The binder covers a mostly helical surface of an OmpH family outer membrane protein from Rikenellaceae, where nonpolar side chains lie among acidic and polar ones. The binder is an antibody Fv, with chains VH and VL.

Target: MRKIVVAAAVLLAFTACRNGGQQAPAATGQEPEAAAAVEVRSERPNVAYIQIDSLMLDYLLAQDLSNAFQAKANKAERELNAKSQQLEKDMLEAQDKIQKGLVTRATAEEMQQKLMQQQQELLATRDRMMGELAEEEQVMNNRIYYAVMDYLKEYNADYKYSMIISTTASGPILHADPAMDITEEVLAVLNERYAAEKAAGKK

Starting design: VH: EVQLVESGGGLVQPGGSLRLSCAASGFDFGFLRMSWVRQAPGKGLEWVATIYLVSGFAYYLDSVKGRFTISRDSSKNTLYLQMNSLRAEDTAVYYCAPLGGGYFGYWGQGTLVTVSS VL: DIQMTQSPSSLSASVGDRVTITCKASQNIDDELAWYQQKPGKAPKTLIYLASNLHTGVPSRFSGSGSGTDFTLTISSLQPEDFATYFCLQYYRILYTFGQGTKVEIK

Predicted starting complex, target first:
Amino acid sequence: MRKIVVAAAVLLAFTACRNGGQQAPAATGQEPEAAAAVEVRSERPNVAYIQIDSLMLDYLLAQDLSNAFQAKANKAERELNAKSQQLEKDMLEAQDKIQKGLVTRATAEEMQQKLMQQQQELLATRDRMMGELAEEEQVMNNRIYYAVMDYLKEYNADYKYSMIISTTASGPILHADPAMDITEEVLAVLNERYAAEKAAGKK
Amino acid sequence: EVQLVESGGGLVQPGGSLRLSCAASGFDFGFLRMSWVRQAPGKGLEWVATIYLVSGFAYYLDSVKGRFTISRDSSKNTLYLQMNSLRAEDTAVYYCAPLGGGYFGYWGQGTLVTVSS
Amino acid sequence: DIQMTQSPSSLSASVGDRVTITCKASQNIDDELAWYQQKPGKAPKTLIYLASNLHTGVPSRFSGSGSGTDFTLTISSLQPEDFATYFCLQYYRILYTFGQGTKVEIK
């Protein structure tokens, strides 16, 4: 289980969803084109960046997948808690009957063995559910990641940008020209594509 | 019985930092998700952050995003909330609240954070 | 976000009264609603989960009902220890939201 969790936690989409809120002031430095008549050799790489944490908040596919994952986590926890509460109730009832002498020694031993087995089964169920949720989280992250990457491949097919950088409020970009931020432009089309796919019955 | 003990609250100036801790005991199972919920004096309850304990994935209230980090140390069965760039509106009692079936089934007694100059 | 609106914001009642508190969600949340009781200076205590299920140790005079958007917490015969503030919680979506609370005061 821990091996699966390590792989899932590295995905860019997930890291972006965890962080937000702290932003450096937008850089206002722009370089005038006054030197263009003198120097021809200088050509800046055209770089853009995406605030991936902001994109994930408003990307409807990511919202839908996150809500579906939440529902599965809620269900798994409900099942686990119900079994845990029933086991606690059964333990208290058995303890009361044994203490009051309402059962034979043989019956008391059978009750204790059954309760120990139920506890072991509960722990095994928890471990399985944790593993299944970690795998589904990884699948969700991969689906979001590839939907974004597939669009960026089309969006940047002519290599208008030499590089598109993923960033959050905590980095890796500390300071950049706001004109390089393509988050809202990319998000708008991602949401249009997702809406079209939902209307066509594709999922 | 589940027992949750929060600590690390105190008085801090705006822009300061605090780290809250929550020690959990009395449960062999561990929770799948854990949360922080806060309550400003005389106000209602407000969810702050949730962490998925297996993956470490976390969700935050918009107003704390980028300033607060939820984390855990599974070897100590301890949940943390690192709070940076604190503001007056962060003044509240902070509760550790594990999720059980999606809702907050258990609560600690809380730790008070006061942000004032 | 899903907004949760409680009614009333406060009420006065006598021991033995039947008390009803409502909670309305801004959109469907199925039955994923919890009710909490909080006394001054204390942590909240869980009363109801999945709209109608009593949490362990909660007296049977508490009951919950509703689904979709309209939910009700009922105390069938108010006891002295029931004077508190009550909150609903939706846990249908990731961004959890509470109702603003209902204060139940002794008359």

All structures and binding effects here are computed, and none are measured. Numbering is sequential along each chain, rather than by an antibody scheme. Binder residues are marked VH or VL, and unmarked residues are the target's. Each mutant is built on the baseline, the best design so far, and compared with it.

## Mutant 1: VH 30, VL 94 and 96

With VH G30->D, VL I94->G and VL Y96->Q, the prediction is weaker binding. Neither this mutant nor the start settles into a reliable pose, so contacts cannot explain the difference. The start remains the baseline.

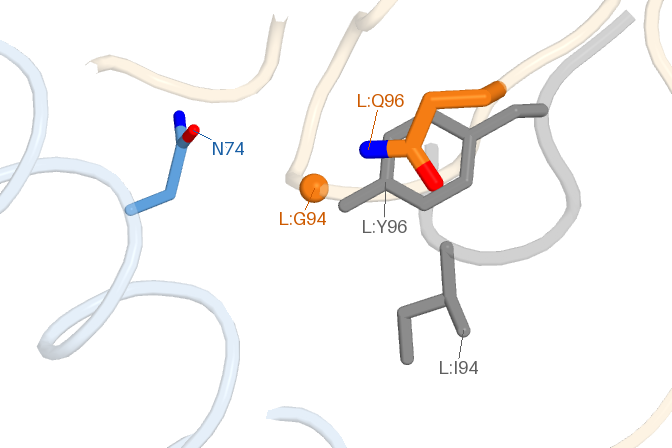
VL I94->G and VL Y96->Q near target N74, with the old binder laid onto the new pose, old side chains gray, new ones orange and target residues blue. Only one of the repeated predictions is pictured each time, with dashes for its possible hydrogen bonds; only those that persist from model to model count as bonds in the text.

## Mutant 2: VH 29

VH F29->Y yields a binder predicted to grip more firmly than the baseline. A credible pose emerges, in which this CDR-H1 tyrosine hydrogen-bonds to Q119 and rests against L122 and L123. The added hydroxyl probably helps by giving the ring a polar anchor. The replacement is kept.

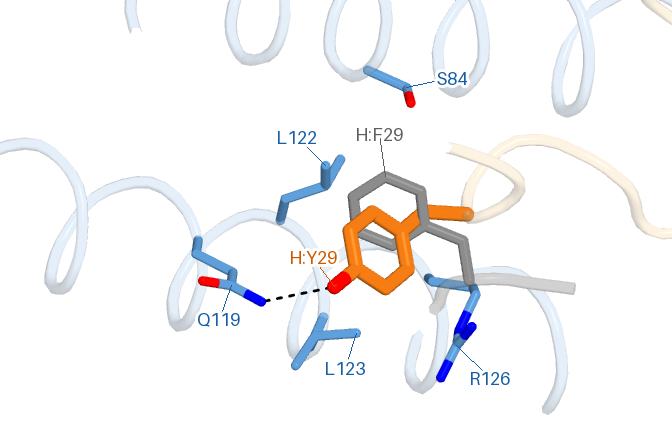
VH F29->Y with target S84, Q119, L122, L123 and R126.

## Mutant 3: VH 27 and VL 50

VH F27->Y with VL L50->A is likely a large setback. In the baseline, VH F27 lies against S84, L87, E88 and M91, and VL L50 against R78. The mutant has no dependable pose. A hydroxyl may be unwelcome beside L87 and M91, or alanine may leave a gap at R78. Both are dropped.

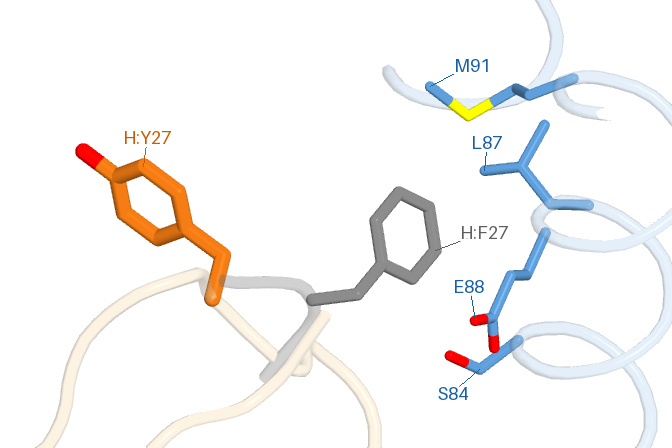
VH F27->Y with target S84, L87, E88 and M91.

## Mutant 4: VH 32

As a result of VH L32->I, predicted affinity is essentially unchanged. Both side chains contact A76, E77, L80 and M130. Isoleucine adds L133 but loses a backbone hydrogen bond to E77, plausibly an even trade. Leucine stays.

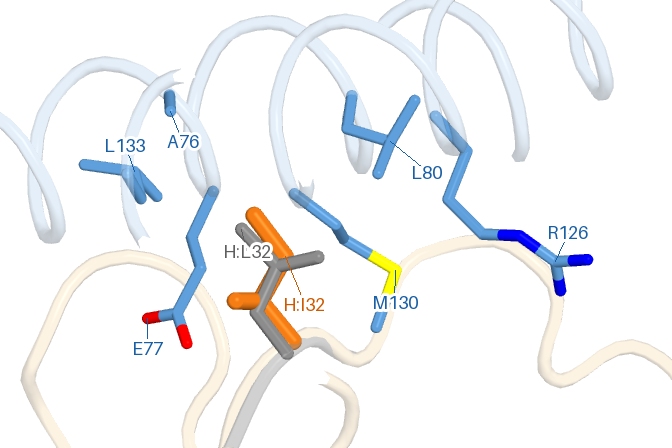
VH L32->I with target A76, E77, L80, R126, M130 and L133.

## Mutant 5: VH 100

The VH G100->T mutant is predicted to bind better. The CDR-H3 glycine only grazes E77 and N81, while threonine sits against N81, perhaps filling space beside this polar residue. VH F27 also exchanges packing against S84 for a backbone hydrogen bond to it. This becomes the baseline.

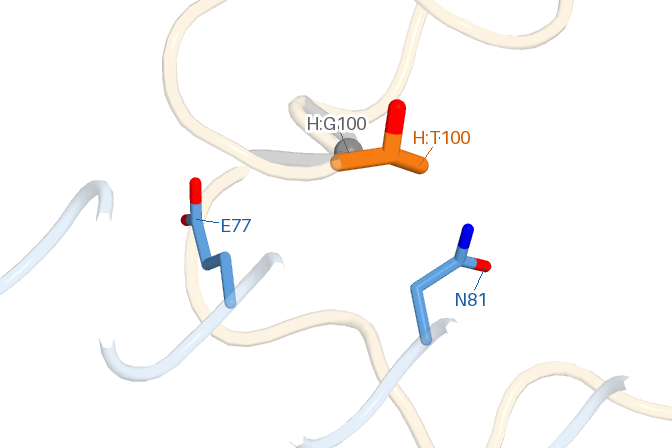
VH G100->T with target E77 and N81.

## Mutant 6: VH 101 and VL 96

VH G101->A with VL Y96->L yields a far weaker predicted grip, and the pose becomes uncertain. In the baseline, the VH G101 backbone hydrogen-bonds to E77, and VL Y96 both touches and hydrogen-bonds to Q70. Leucine cannot make that side-chain bond, and even a methyl group may crowd the CDR-H3 backbone. Either could be responsible, and neither is kept.

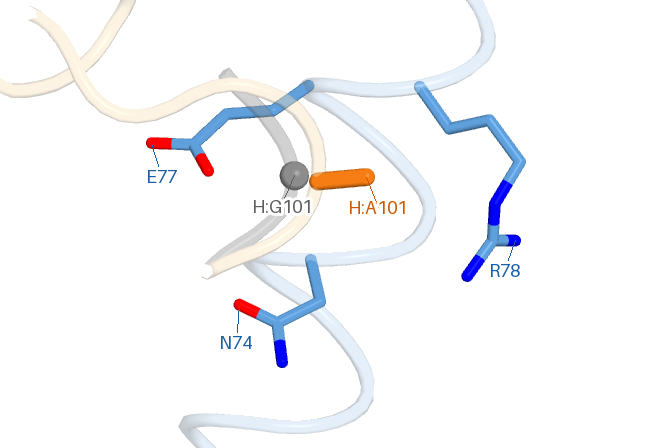
VH G101->A with target N74, E77 and R78.

## Mutant 7: VL 92

VL Y92->W is likely a wash. The CDR-L3 tyrosine skims N67 and Q70, and tryptophan skims only Q70, while VL Y96 loses its hydrogen bond to Q70. The larger ring seems to find little to hold. The baseline stands.

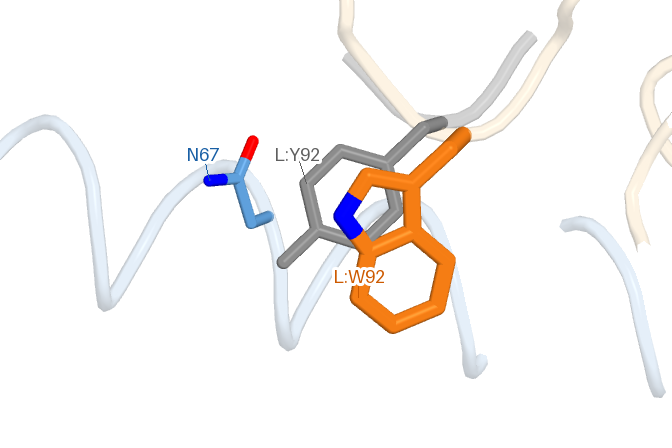
VL Y92->W with target N67.

## Mutant 8: VH 31

After VH F31->W, modelled affinity is neither gained nor lost. Phenylalanine has no persistent contact, and tryptophan just brushes R126 and M130. A backbone hydrogen bond forms between VL Y91 and N74, perhaps offsetting one lost between VH F27 and S84. The replacement is not kept.

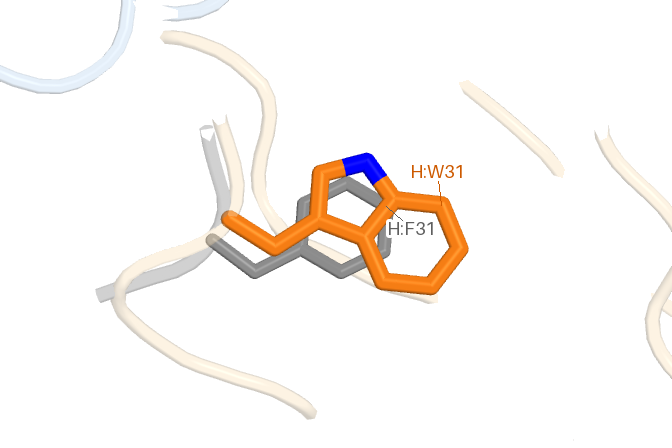
VH F31->W, with no target residue close enough to draw.

## Mutant 9: VH 55

For VH S55->A, the prediction is better binding. This CDR-H2 position gives up a hydrogen bond to E137 and instead nestles against M130, as VH Y52 now does too. At S84, VH F27 returns to packing and VH G30 takes over the backbone hydrogen bond. A small nonpolar group apparently suits the methionine well enough to outweigh the lost bond to E137. Alanine joins the baseline.

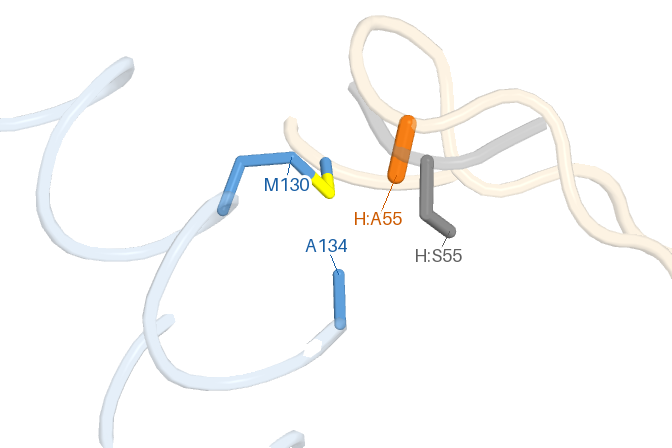
VH S55->A with target M130 and A134, the old binder laid onto the new pose.

## Mutant 10: VH 55 and 99, VL 95

VH A55->T, VH L99->S and VL L95->Y yield a binder expected to grip less firmly. The pose changes, VH 55 leaves M130, and VH 99 loses its light touch on E77. VL 95 has no lasting contact before or after. Threonine's hydroxyl may suit M130 poorly, as serine's seems to, but its effect is not isolated. All are discarded.

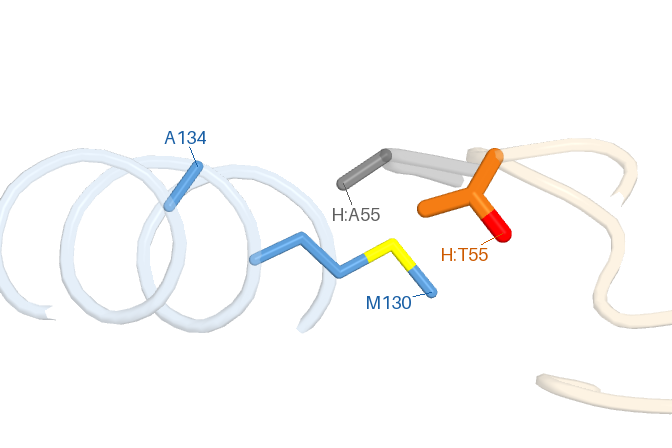
VH A55->T with target M130 and A134.

## Mutant 11: VL 92

On the present baseline, VL Y92->W is likely neutral. Either ring leans on N67, suggesting that the extra bulk adds little. The VH G30 backbone bond to S84 and a VL R93 hydrogen bond to Q63 disappear without an evident cost. Tyrosine stays.

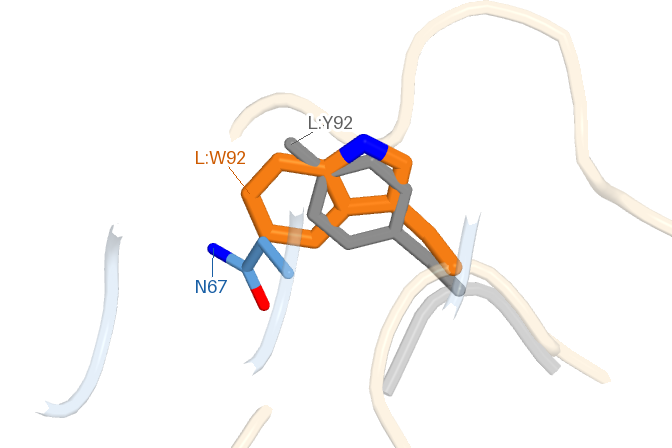
VL Y92->W with target N67.

## Mutant 12: VH 57, 102 and 106

As a result of VH F57->L, VH G102->D and VH Y106->L, much predicted affinity is lost, along with any reliable pose. In the baseline, VH F57 spans F69, A134 and E137, the VH G102 backbone hydrogen-bonds to E77, and VH Y106 grazes Q85. Leucine offers a smaller face than phenylalanine, and aspartate could repel E77, though the blame cannot be divided. None is kept.

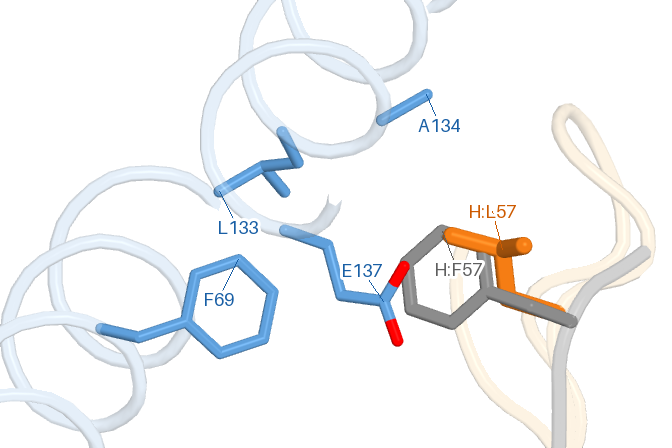
VH F57->L with target F69, L133, A134 and E137, the mutant laid onto the earlier pose.

## Mutant 13: VH 31 and VL 93

The mutant with VH F31->W and VL R93->N is predicted to bind better. VH 31 goes from brushing N81 and R126 to brushing only R126. VL 93 keeps its hydrogen bond to N67 but releases Q63. Hydrogen bonds also vanish from VH Y29 to Q119, and from the backbones of VH G30 and VH R33 to S84 and E77. These losses do not explain the gain. Both replacements carry forward.

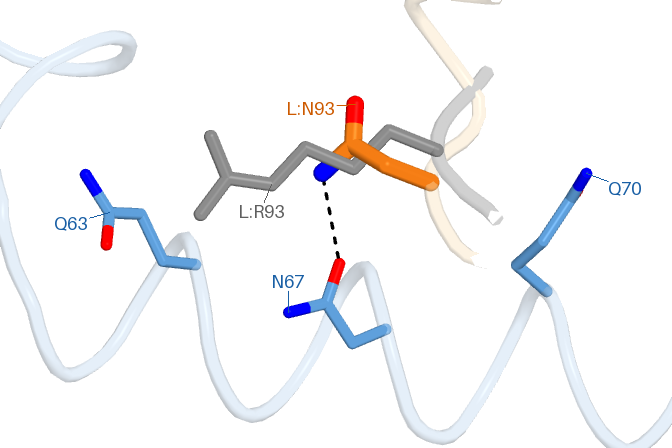
VL R93->N with target Q63, N67 and Q70.

## Mutant 14: VH 54 and 106, VL 92

VH V54->K, VH Y106->W and VL Y92->W yield a firmer modelled grip than the baseline. Lysine retains valine's contact with M130 and adds R126, despite their like charges. Its long aliphatic stem may offset the repulsion. VH 106 loses its faint contact with Q85, and VL 92 stays against N67. The VL replacement is neutral alone on earlier baselines, which hints at the VH changes without singling one out. All three are kept.

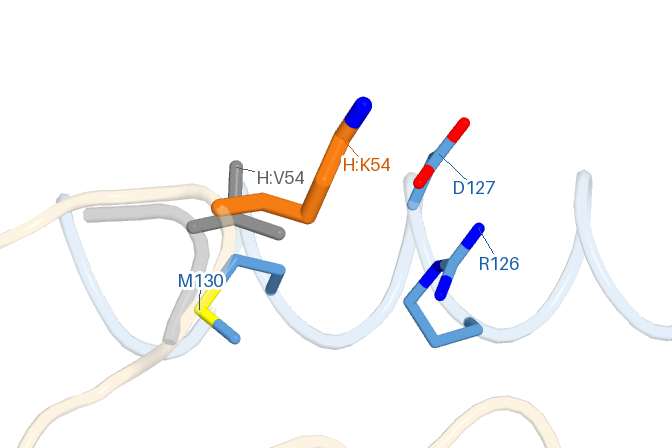
VH V54->K with target R126, D127 and M130.

## Mutant 15: VH 27, 32 and 52

Combining VH F27->P, VH L32->I and VH Y52->I is likely a major setback. Proline abandons the patch from S84 to M91 and merely grazes Q119. VH 52 keeps F69 but loses A73 and M130, although VH L53 now reaches M130. VH 32 swaps R126 for M129 and L133. The hydrogen bonds of VH E1 to E88 and of VH Y29 to S84 and E88 also go. Since VH L32->I alone is neutral earlier, the lost rings are the likelier cause. The baseline holds.

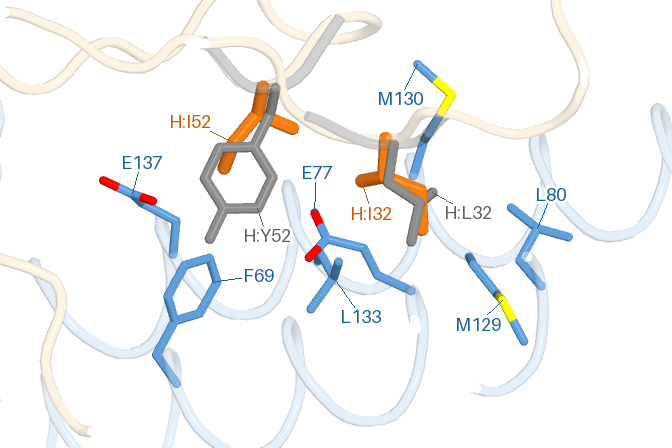
VH L32->I and VH Y52->I with target F69, E77, L80, M129, M130, L133 and E137.

## Mutant 16: VH 30 and 59, VL 91

With VH G30->L, VH Y59->F and VL Y91->L, predicted affinity falls sharply and no trustworthy pose remains. In the baseline, VH G30 lightly touches L80, L123 and R126, VH Y59 hydrogen-bonds to E137, and the VL Y91 backbone bonds to Q70 and N74. Phenylalanine lacks the hydroxyl for E137, and the leucines may crowd or reshape their loops. None is isolated, and none is kept.

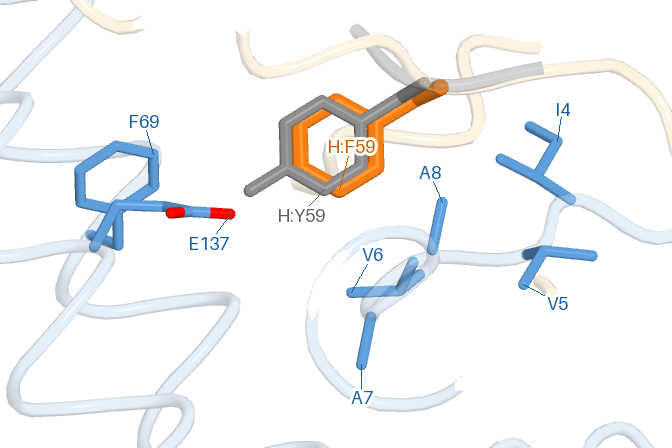
VH Y59->F with target F69, E137 and I4 through A8, the mutant laid onto the earlier pose.

## What the predictions favor

The best design is mutant 14, which has a confidently modelled interface and is predicted to bind far better than the start. It carries VH F29->Y, F31->W, V54->K, S55->A, G100->T and Y106->W, plus VL Y92->W and R93->N.

Best design: VH: EVQLVESGGGLVQPGGSLRLSCAASGFDYGWLRMSWVRQAPGKGLEWVATIYLKAGFAYYLDSVKGRFTISRDSSKNTLYLQMNSLRAEDTAVYYCAPLTGGYFGWWGQGTLVTVSS VL: DIQMTQSPSSLSASVGDRVTITCKASQNIDDELAWYQQKPGKAPKTLIYLASNLHTGVPSRFSGSGSGTDFTLTISSLQPEDFATYFCLQYWNILYTFGQGTKVEIK

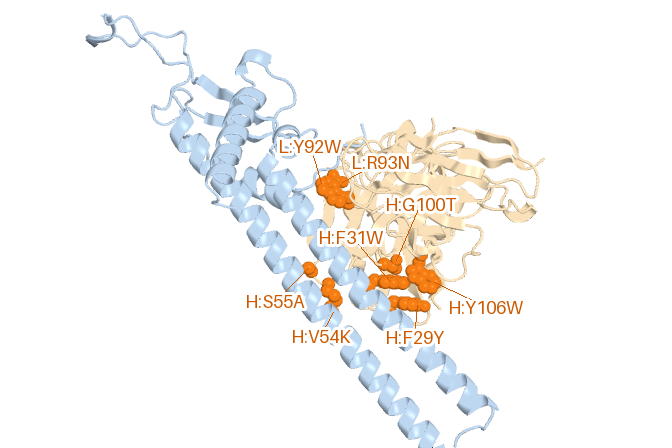
The whole final complex, target pale blue and binder pale orange, with side chains that differ from the start as orange spheres.

Single replacements give the clearest evidence, favoring tyrosine at VH 29, threonine at VH 100 and alanine at VH 55. Only the alanine keeps its partner, M130, as a firm contact in the best design, where VH Y29 has moved to S84 and E88.

The target's nonpolar patches appear to want rings and aliphatic side chains: VH F27 at L87 and M91, VH Y52 and VH F57 at F69, and leucine or isoleucine at VH 32 between L80 and M130. Its polar center calls for hydrogen-bond partners. E77 takes a salt bridge from VH R33 and backbone bonds from VH G101 and VH G102, while Q70 and N74 share VH R33 and the VL Y91 backbone. VL Y96 also bonds to Q70, VL E32 to N74, and VH Y59 to E137.

The predictions argue against replacing those rings, adding side chains to the glycines at VH 30, 101 and 102, or removing the hydroxyls of VH Y59 and VL Y96. These cautions come from combined replacements, so each is tentative. Larger rings alone at VH 31 or VL 92 bring no predicted gain.